A binder for this site must cover leucine and phenylalanine side chains while accommodating the charged and polar groups beside them. Burying hydrocarbon is generally favorable, but stripping water from a polar group costs energy unless a new partner replaces it. The target is a CARD domain-containing protein from therian mammals, and the design is a helical minibinder of 91 residues.

Target sequence: MAAPSAGSQSALQPKEQMAADRGRRMLRGCGMHPDHQEALKKNRVVLAKELLLSELLEHLLERDIITLEMREHIQAKTGSFGQNVELLNLLPKRGPQAFDAFCEALHA

Starting binder: WLRNIIIYLFFMASKIKIEHKNASEEDKILTEEEKEALKEFNEAEKIVRDNAISGSASRAELRRQAMRAFRALQRFLRLRAARRARRAAAQ

Predicted structure:
Amino acid sequence: MAAPSAGSQSALQPKEQMAADRGRRMLRGCGMHPDHQEALKKNRVVLAKELLLSELLEHLLERDIITLEMREHIQAKTGSFGQNVELLNLLPKRGPQAFDAFCEALHA
Amino acid sequence: WLRNIIIYLFFMASKIKIEHKNASEEDKILTEEEKEALKEFNEAEKIVRDNAISGSASRAELRRQAMRAFRALQRFLRLRAARRARRAAAQ
């Protein structure tokens, strides 16, 4: 889920806003916890520089956090930094189990 | 393997601080066993972090301290989960 822009999108009649307001807690319950997103953000540079993906992606596949198509997309990026960034951009979108699965994969 | 475990330890140290800062007042109260496990984790993780930056420790020593940190972390997480389960059941 993309972060909302600053509040300058004033004009929008609120049908999307109203739905978001009423379902906000349920939708956030389906996505990654804000504390976990903060942890990924604060450590993004070290993770992008240092992660070794060769076995890590297989663990994420096994746990259904990424699909084969997603793995191929990650692996198509040039260089390990680019591949790591692609994974880090994807994880927050992969549901509430993605963070714990990522942590398990790091020490598997 | 060792590199990813070290990255995991650094990441988890950050995560635990964030989770504790944002925890409810009830969840912020740690048992003595949790405090001891967390203290051991922080001590070992600091040794790993300091030596990874300086490059001064042997690889064998770095591995020992990383495994020490990992075991202490797993103990802390197990103890915290058990405490939270007892609290939830008591409600």

Every structure and outcome here is computed, with no affinity measurement behind it. Each mutant is built from and compared with the incumbent, the best design so far.

## Mutant 1

Binder N4 hydrogen-bonds to the backbone of target L52, and binder F70 rests against target H107. What do N4→L and F70→L do together?

Prediction: The pair is strongly disfavored by the calculation, and no reliable pose emerges. Losing either the hydrogen bond or the aromatic contact could be responsible.

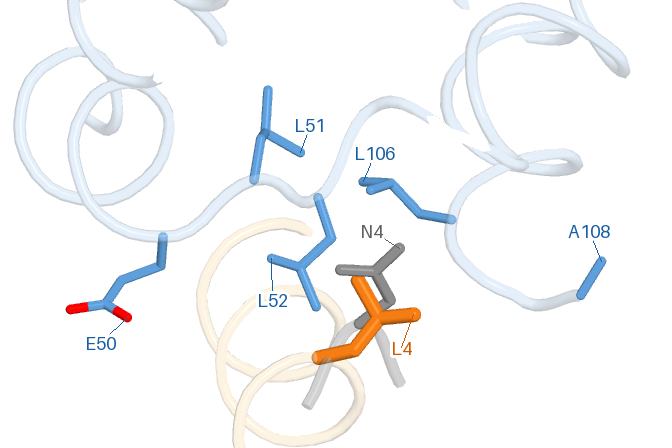
N4→L near target E50, L51 and L52, with the old side chain gray, the new one orange and target residues blue. The close-ups each come from a single predicted structure, whose polar contacts are dashed; the text counts only contacts that most of the models share.

## Mutant 2

Binder N22 touches target D35 and hydrogen-bonds to it. How does N22→Y fare?

Prediction: It ranks lower, with an uncertain placement. Tyrosine can donate a hydrogen bond, but its longer reach may miss the aspartate.

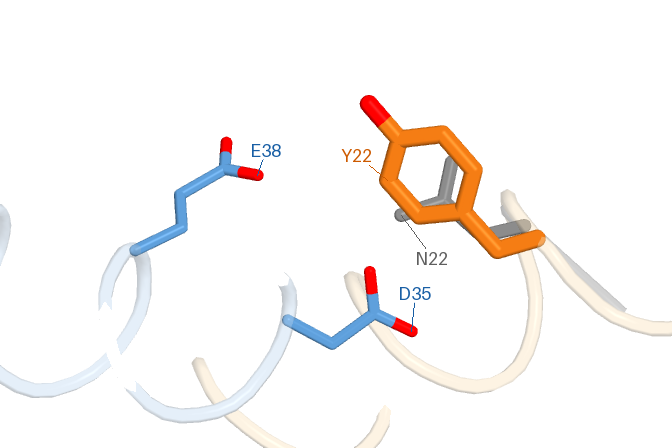
N22→Y, overlaid on the earlier pose, beside target D35 and E38.

## Mutant 3

Binder F11 nestles among target A39, L40, N43, L47, F99, F102 and C103. What follows from adding a hydroxyl with F11→Y?

Prediction: Predicted affinity falls sharply, leaving no dependable pose. In this incumbent, the mostly nonpolar pocket may offer the hydroxyl no partner within reach.

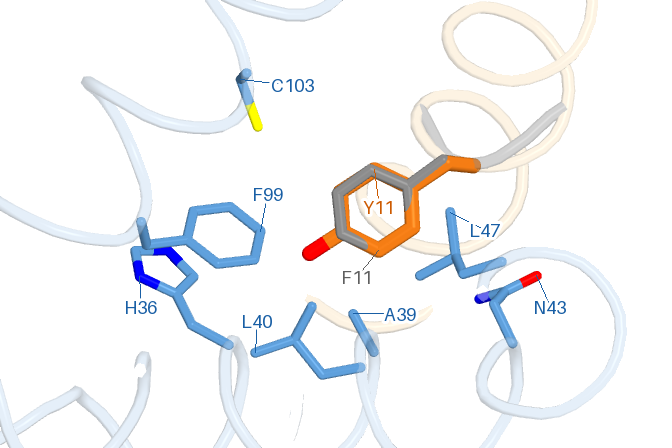
F11→Y, overlaid on the earlier pose, among target A39, L40, L47 and F99.

## Mutant 4

Binder Y8 lies against target C103, L106 and H107. What is the effect of Y8→N?

Prediction: This is a much poorer predicted binder, without a settled pose. Asparagine is probably too short and polar to cover the same surface.

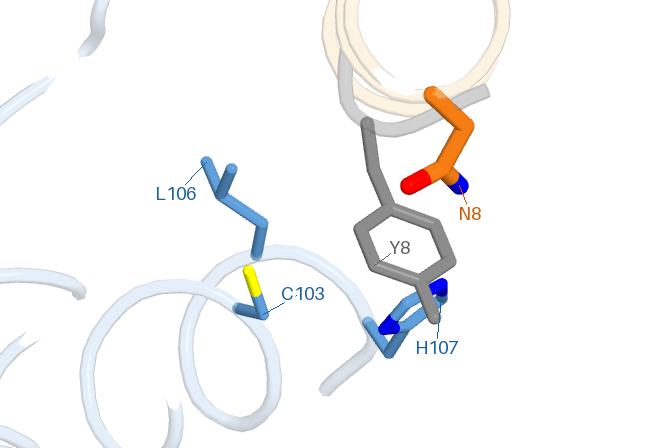
Y8→N beside target C103, L106 and H107.

## Mutant 5

Binder E19 only grazes target D35 and H36. Where does E19→N rank?

Prediction: It ranks far lower and cannot be placed reliably. The swap removes a negative charge, but the sparse contacts do not explain so large a loss.

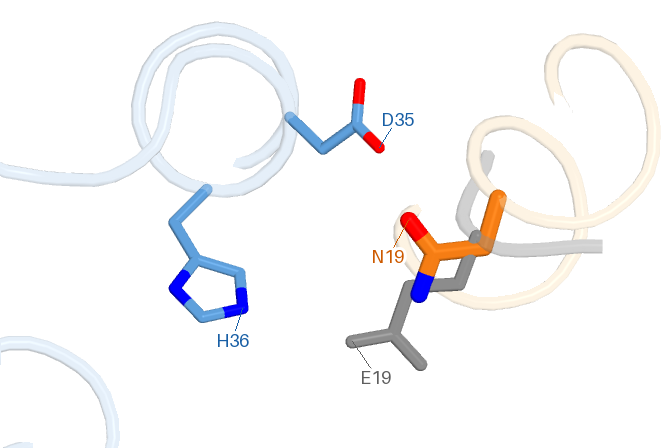
E19→N near target D35 and H36.

## Mutant 6

Y8→Q puts a flexible amide where the binder's ring meets target C103, L106 and H107. How does it compare?

Prediction: The swap is predicted to be strongly deleterious, and the pose is unresolved. Though longer than asparagine, glutamine may still offer too little nonpolar surface.

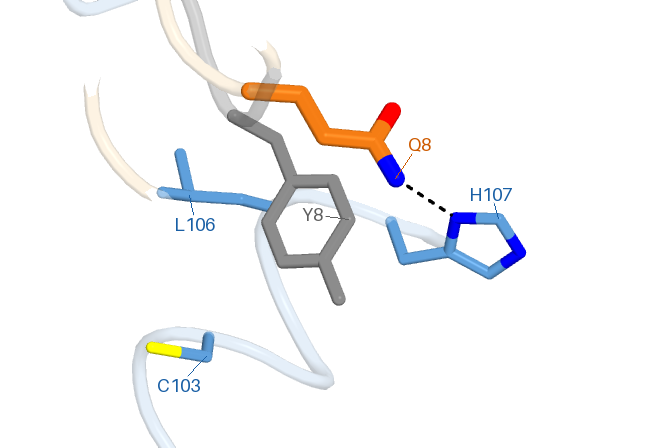
Y8→Q beside target C103, L106 and H107.

## Mutant 7

Binder N4 bonds to the target's L52 backbone, while binder Y8 covers target C103, L106 and H107. What comes of N4→F with Y8→L?

Prediction: The calculation heavily disfavors them and gives no trustworthy pose. Phenylalanine cannot make asparagine's hydrogen bond, and leucine lacks tyrosine's reach and polar tip. Either might matter.

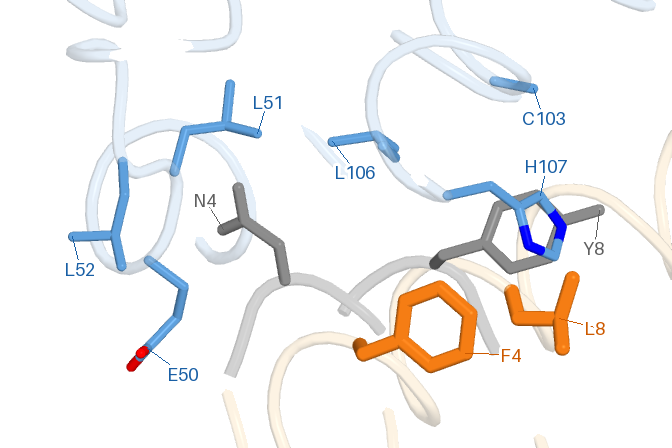
N4→F and Y8→L near target L52, C103, L106 and H107.

## Mutant 8

Binder K15 leans on target F99, near binder Y8's patch of target C103, L106 and H107. How do Y8→I and K15→R fare?

Prediction: The mutant ranks far lower, with no clear pose. Isoleucine may fit the ring's space poorly, or arginine's broad charged end may suit its surroundings less well.

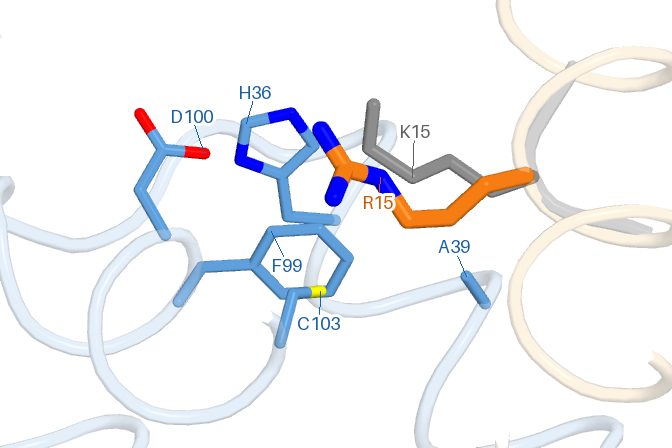
K15→R, overlaid on the earlier pose, near target H36, F99 and D100.

## Mutant 9

Binder I7 contacts target E50 and L51, and binder K15 contacts target F99. What happens with I7→L and K15→V?

Prediction: Predicted affinity rises greatly, and this mutant replaces the start as incumbent. Binder L7 keeps the old contacts and adds target L47 and L106, while binder V15 still meets target F99.

Leucine branches farther from the backbone than isoleucine, which may help it reach the target's leucines. Valine may cover the aromatic ring without the cost of bringing a charge close. Neither swap is tested alone, so the gain belongs to the pair.

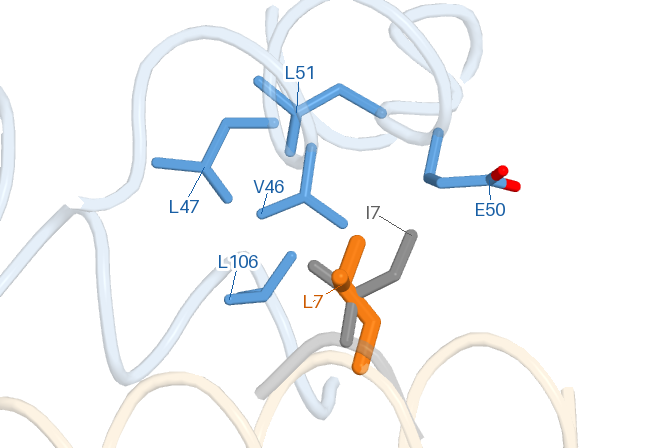
I7→L among target L47, E50, L51 and L106.

## Mutant 10

Binder W1, in the terminal loop, makes no lasting contact with the target. What does W1→S do?

Prediction: It gives a better predicted binder, which becomes the incumbent. Binder S1 merely brushes target A108, so the contacts leave the gain unexplained.

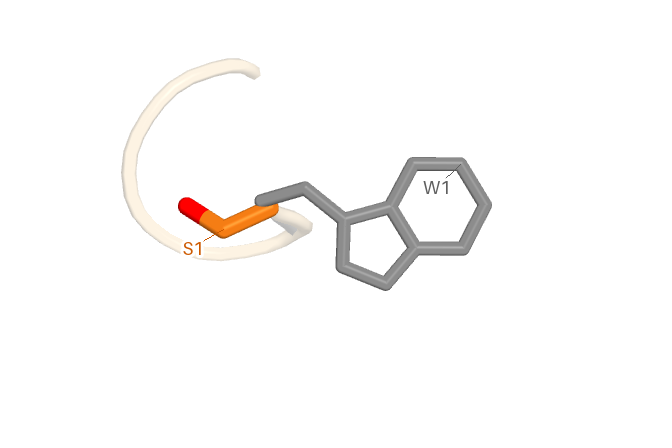
W1→S, with the old binder overlaid on the new pose and no target residue near enough to draw.

## Mutant 11

Binder Y8 covers target C103, L106 and H107, whereas binder A88, in the third helix, has no stable target contact. How do Y8→K and A88→D compare?

Prediction: Together they are predicted to be neutral and are not kept. Binder K8 covers the same residues and hydrogen-bonds to target H107 and the C103 backbone, while binder D88 stays unengaged. Binder S1 and N4 gain bonds to the backbones of target A108 and L52, respectively, but binder L7 loses target L106.

Lysine's long hydrocarbon stem and polar tip may stand in for tyrosine as the shorter amides do not, though the incumbent has also changed since those mutants.

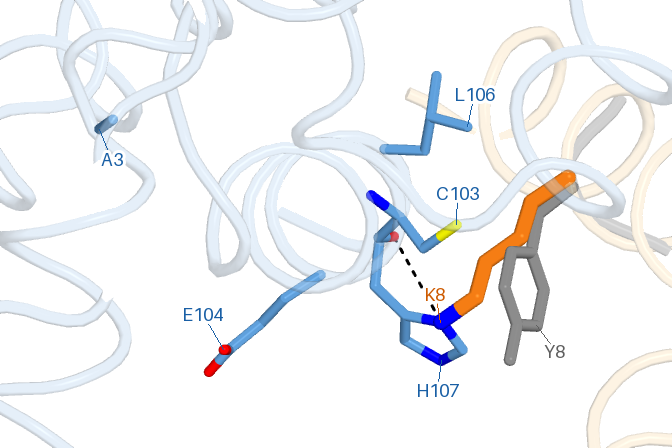
Y8→K beside target C103, E104, L106 and H107.

## Mutant 12

In this incumbent, binder N4 only skims target L52 and L106. What follows from N4→V?

Prediction: The ranking is about level, so the incumbent stays. Binder V4 meets target H107 and binder M12 gains target C103, while binder L7 loses target L106. These changes may offset one another.

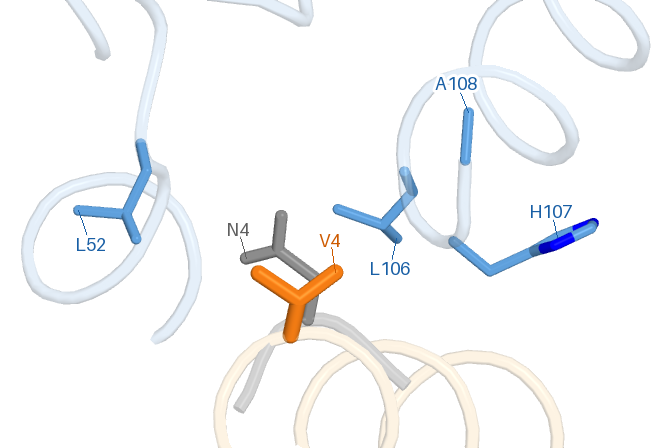
N4→V near target L52, L106, H107 and A108.

## Mutant 13

Binder A85 sits in the third helix without a consistent target contact. How does A85→L fare?

Prediction: Predicted affinity is essentially unchanged, and the swap is dropped. Leucine likewise finds no target partner, the likely reason, although binder N22 loses a hydrogen bond to target E38.

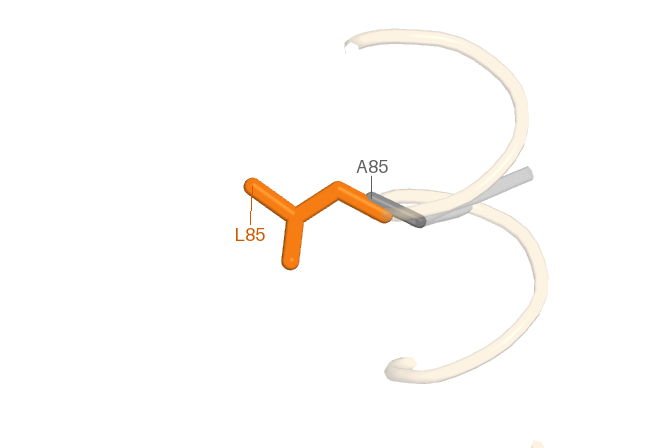
A85→L, with no target residue close enough to show.

## Mutant 14

Binder R3 touches target E50 and L52, making a salt bridge to E50 and a hydrogen bond to its backbone. Binder F11 sits among target A39, L40, N43, L47, F99 and F102. What do R3→N and F11→Y do?

Prediction: The calculation shows no clear preference, and the incumbent remains. Binder N3 retains only target L52. Binder Y11 hydrogen-bonds to the backbone of target H36 and trades target N43 and L47 for C103. Elsewhere, binder N4 engages target L52 and L106, binder L7 loses target L106, and binder N22 loses its bond to target E38.

A partner for the hydroxyl may explain the contrast with mutant 3, but R3→N and the changed incumbent cannot be separated as causes.

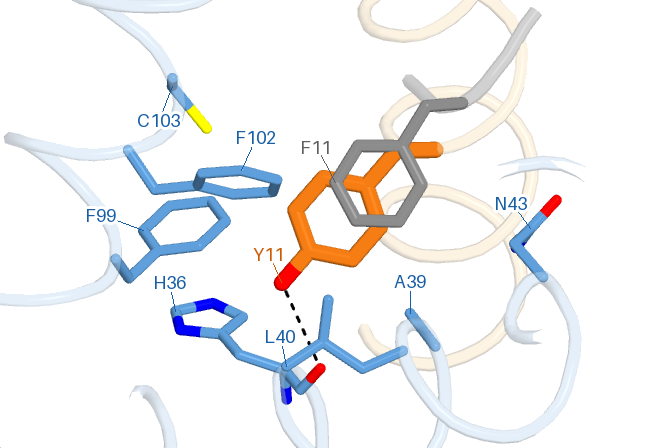
F11→Y among target H36, A39, L40, F99 and F102.

## Mutant 15

Binder N4 lightly touches target L52 and L106, and binder F11 fills the pocket around target L40, F99 and F102. Where does N4→R with F11→R rank?

Prediction: It ranks far lower, without a credible pose. Burying arginine's charge in a nonpolar pocket is a plausible cause, though neither swap is isolated.

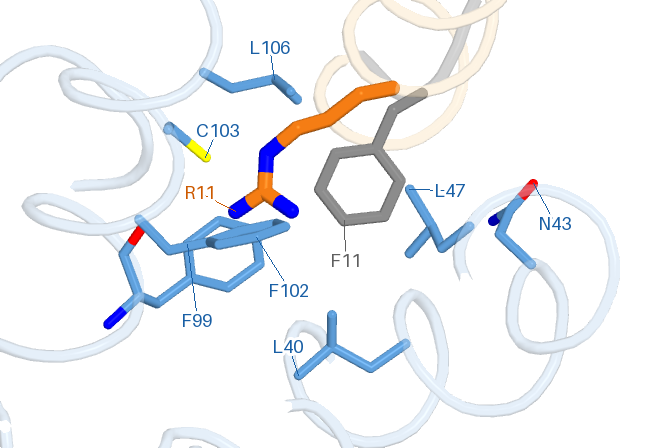
F11→R, overlaid on the earlier pose, among target L40, L47, F99 and F102.

## Mutant 16

Binder Y8 rests on target C103, L106 and H107, next to the target pocket holding binder F11. What results from Y8→H and F11→A?

Prediction: The pair is predicted to be strongly deleterious. Binder H8 keeps target L106 and H107, hydrogen-bonding to the latter, but binder A11 scarcely reaches target F99. The pose shifts, bringing binder L7 against target V46 and breaking polar links from binder R3, E19 and K21 to target E50, H36 and E38, respectively. An emptied pocket may unseat the helix, though histidine could contribute.

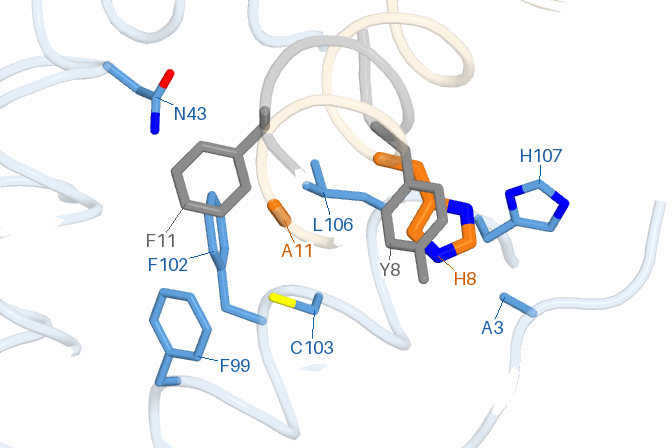
Y8→H and F11→A near target F99, F102, L106 and H107.

## Mutant 17

Binder A88 has no persistent contact with the target. What is the effect of A88→I?

Prediction: The swap is predicted to be neutral and is not carried forward. Isoleucine also stays off the interface, so its extra bulk probably has no target surface to bury.

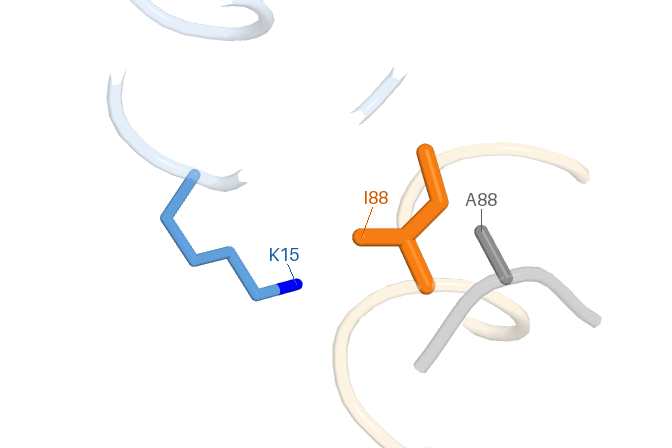
A88→I with the target's K15.

## What the predictions favor

The best design overall is mutant 10, which carries W1→S, I7→L and K15→V and is a far better predicted binder than the start.

Final binder: SLRNIILYLFFMASVIKIEHKNASEEDKILTEEEKEALKEFNEAEKIVRDNAISGSASRAELRRQAMRAFRALQRFLRLRAARRARRAAAQ

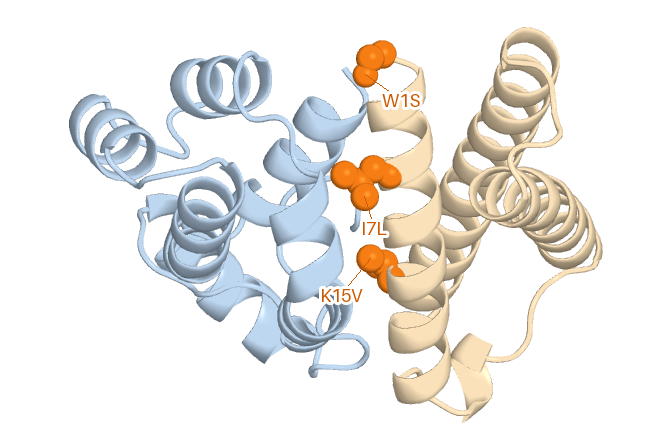
The final complex, with the target pale blue, the binder pale orange and side chains changed from the start as orange spheres.

The confidently modelled interface rests mainly on the binder's first helix. At its center, the predictions favor an aromatic ring at binder position 11, facing target L40, F99 and F102, flanked by the nonpolar binder pair L7 and V15. Position 8 appears to need a long side chain with a nonpolar body and polar tip, either tyrosine or, in the one setting tested, lysine. Binder F70 adds contact with target H107 from the third helix.

Polar side chains line the edges. Binder R3 and K21 form salt bridges with target E50 and E38, respectively. Binder S14 hydrogen-bonds to target N43, binder E19 to target H36, and binder N22 to target D35 and E38. At the binder's ends, serine is favored over tryptophan at position 1, while added bulk at 85 or 88 brings no predicted gain.

The predictions argue against amides at binder position 8, asparagine at 19 and tyrosine at 22. At position 11, tyrosine is tolerated only in context, and the paired swaps suggest avoiding a charged or very small side chain.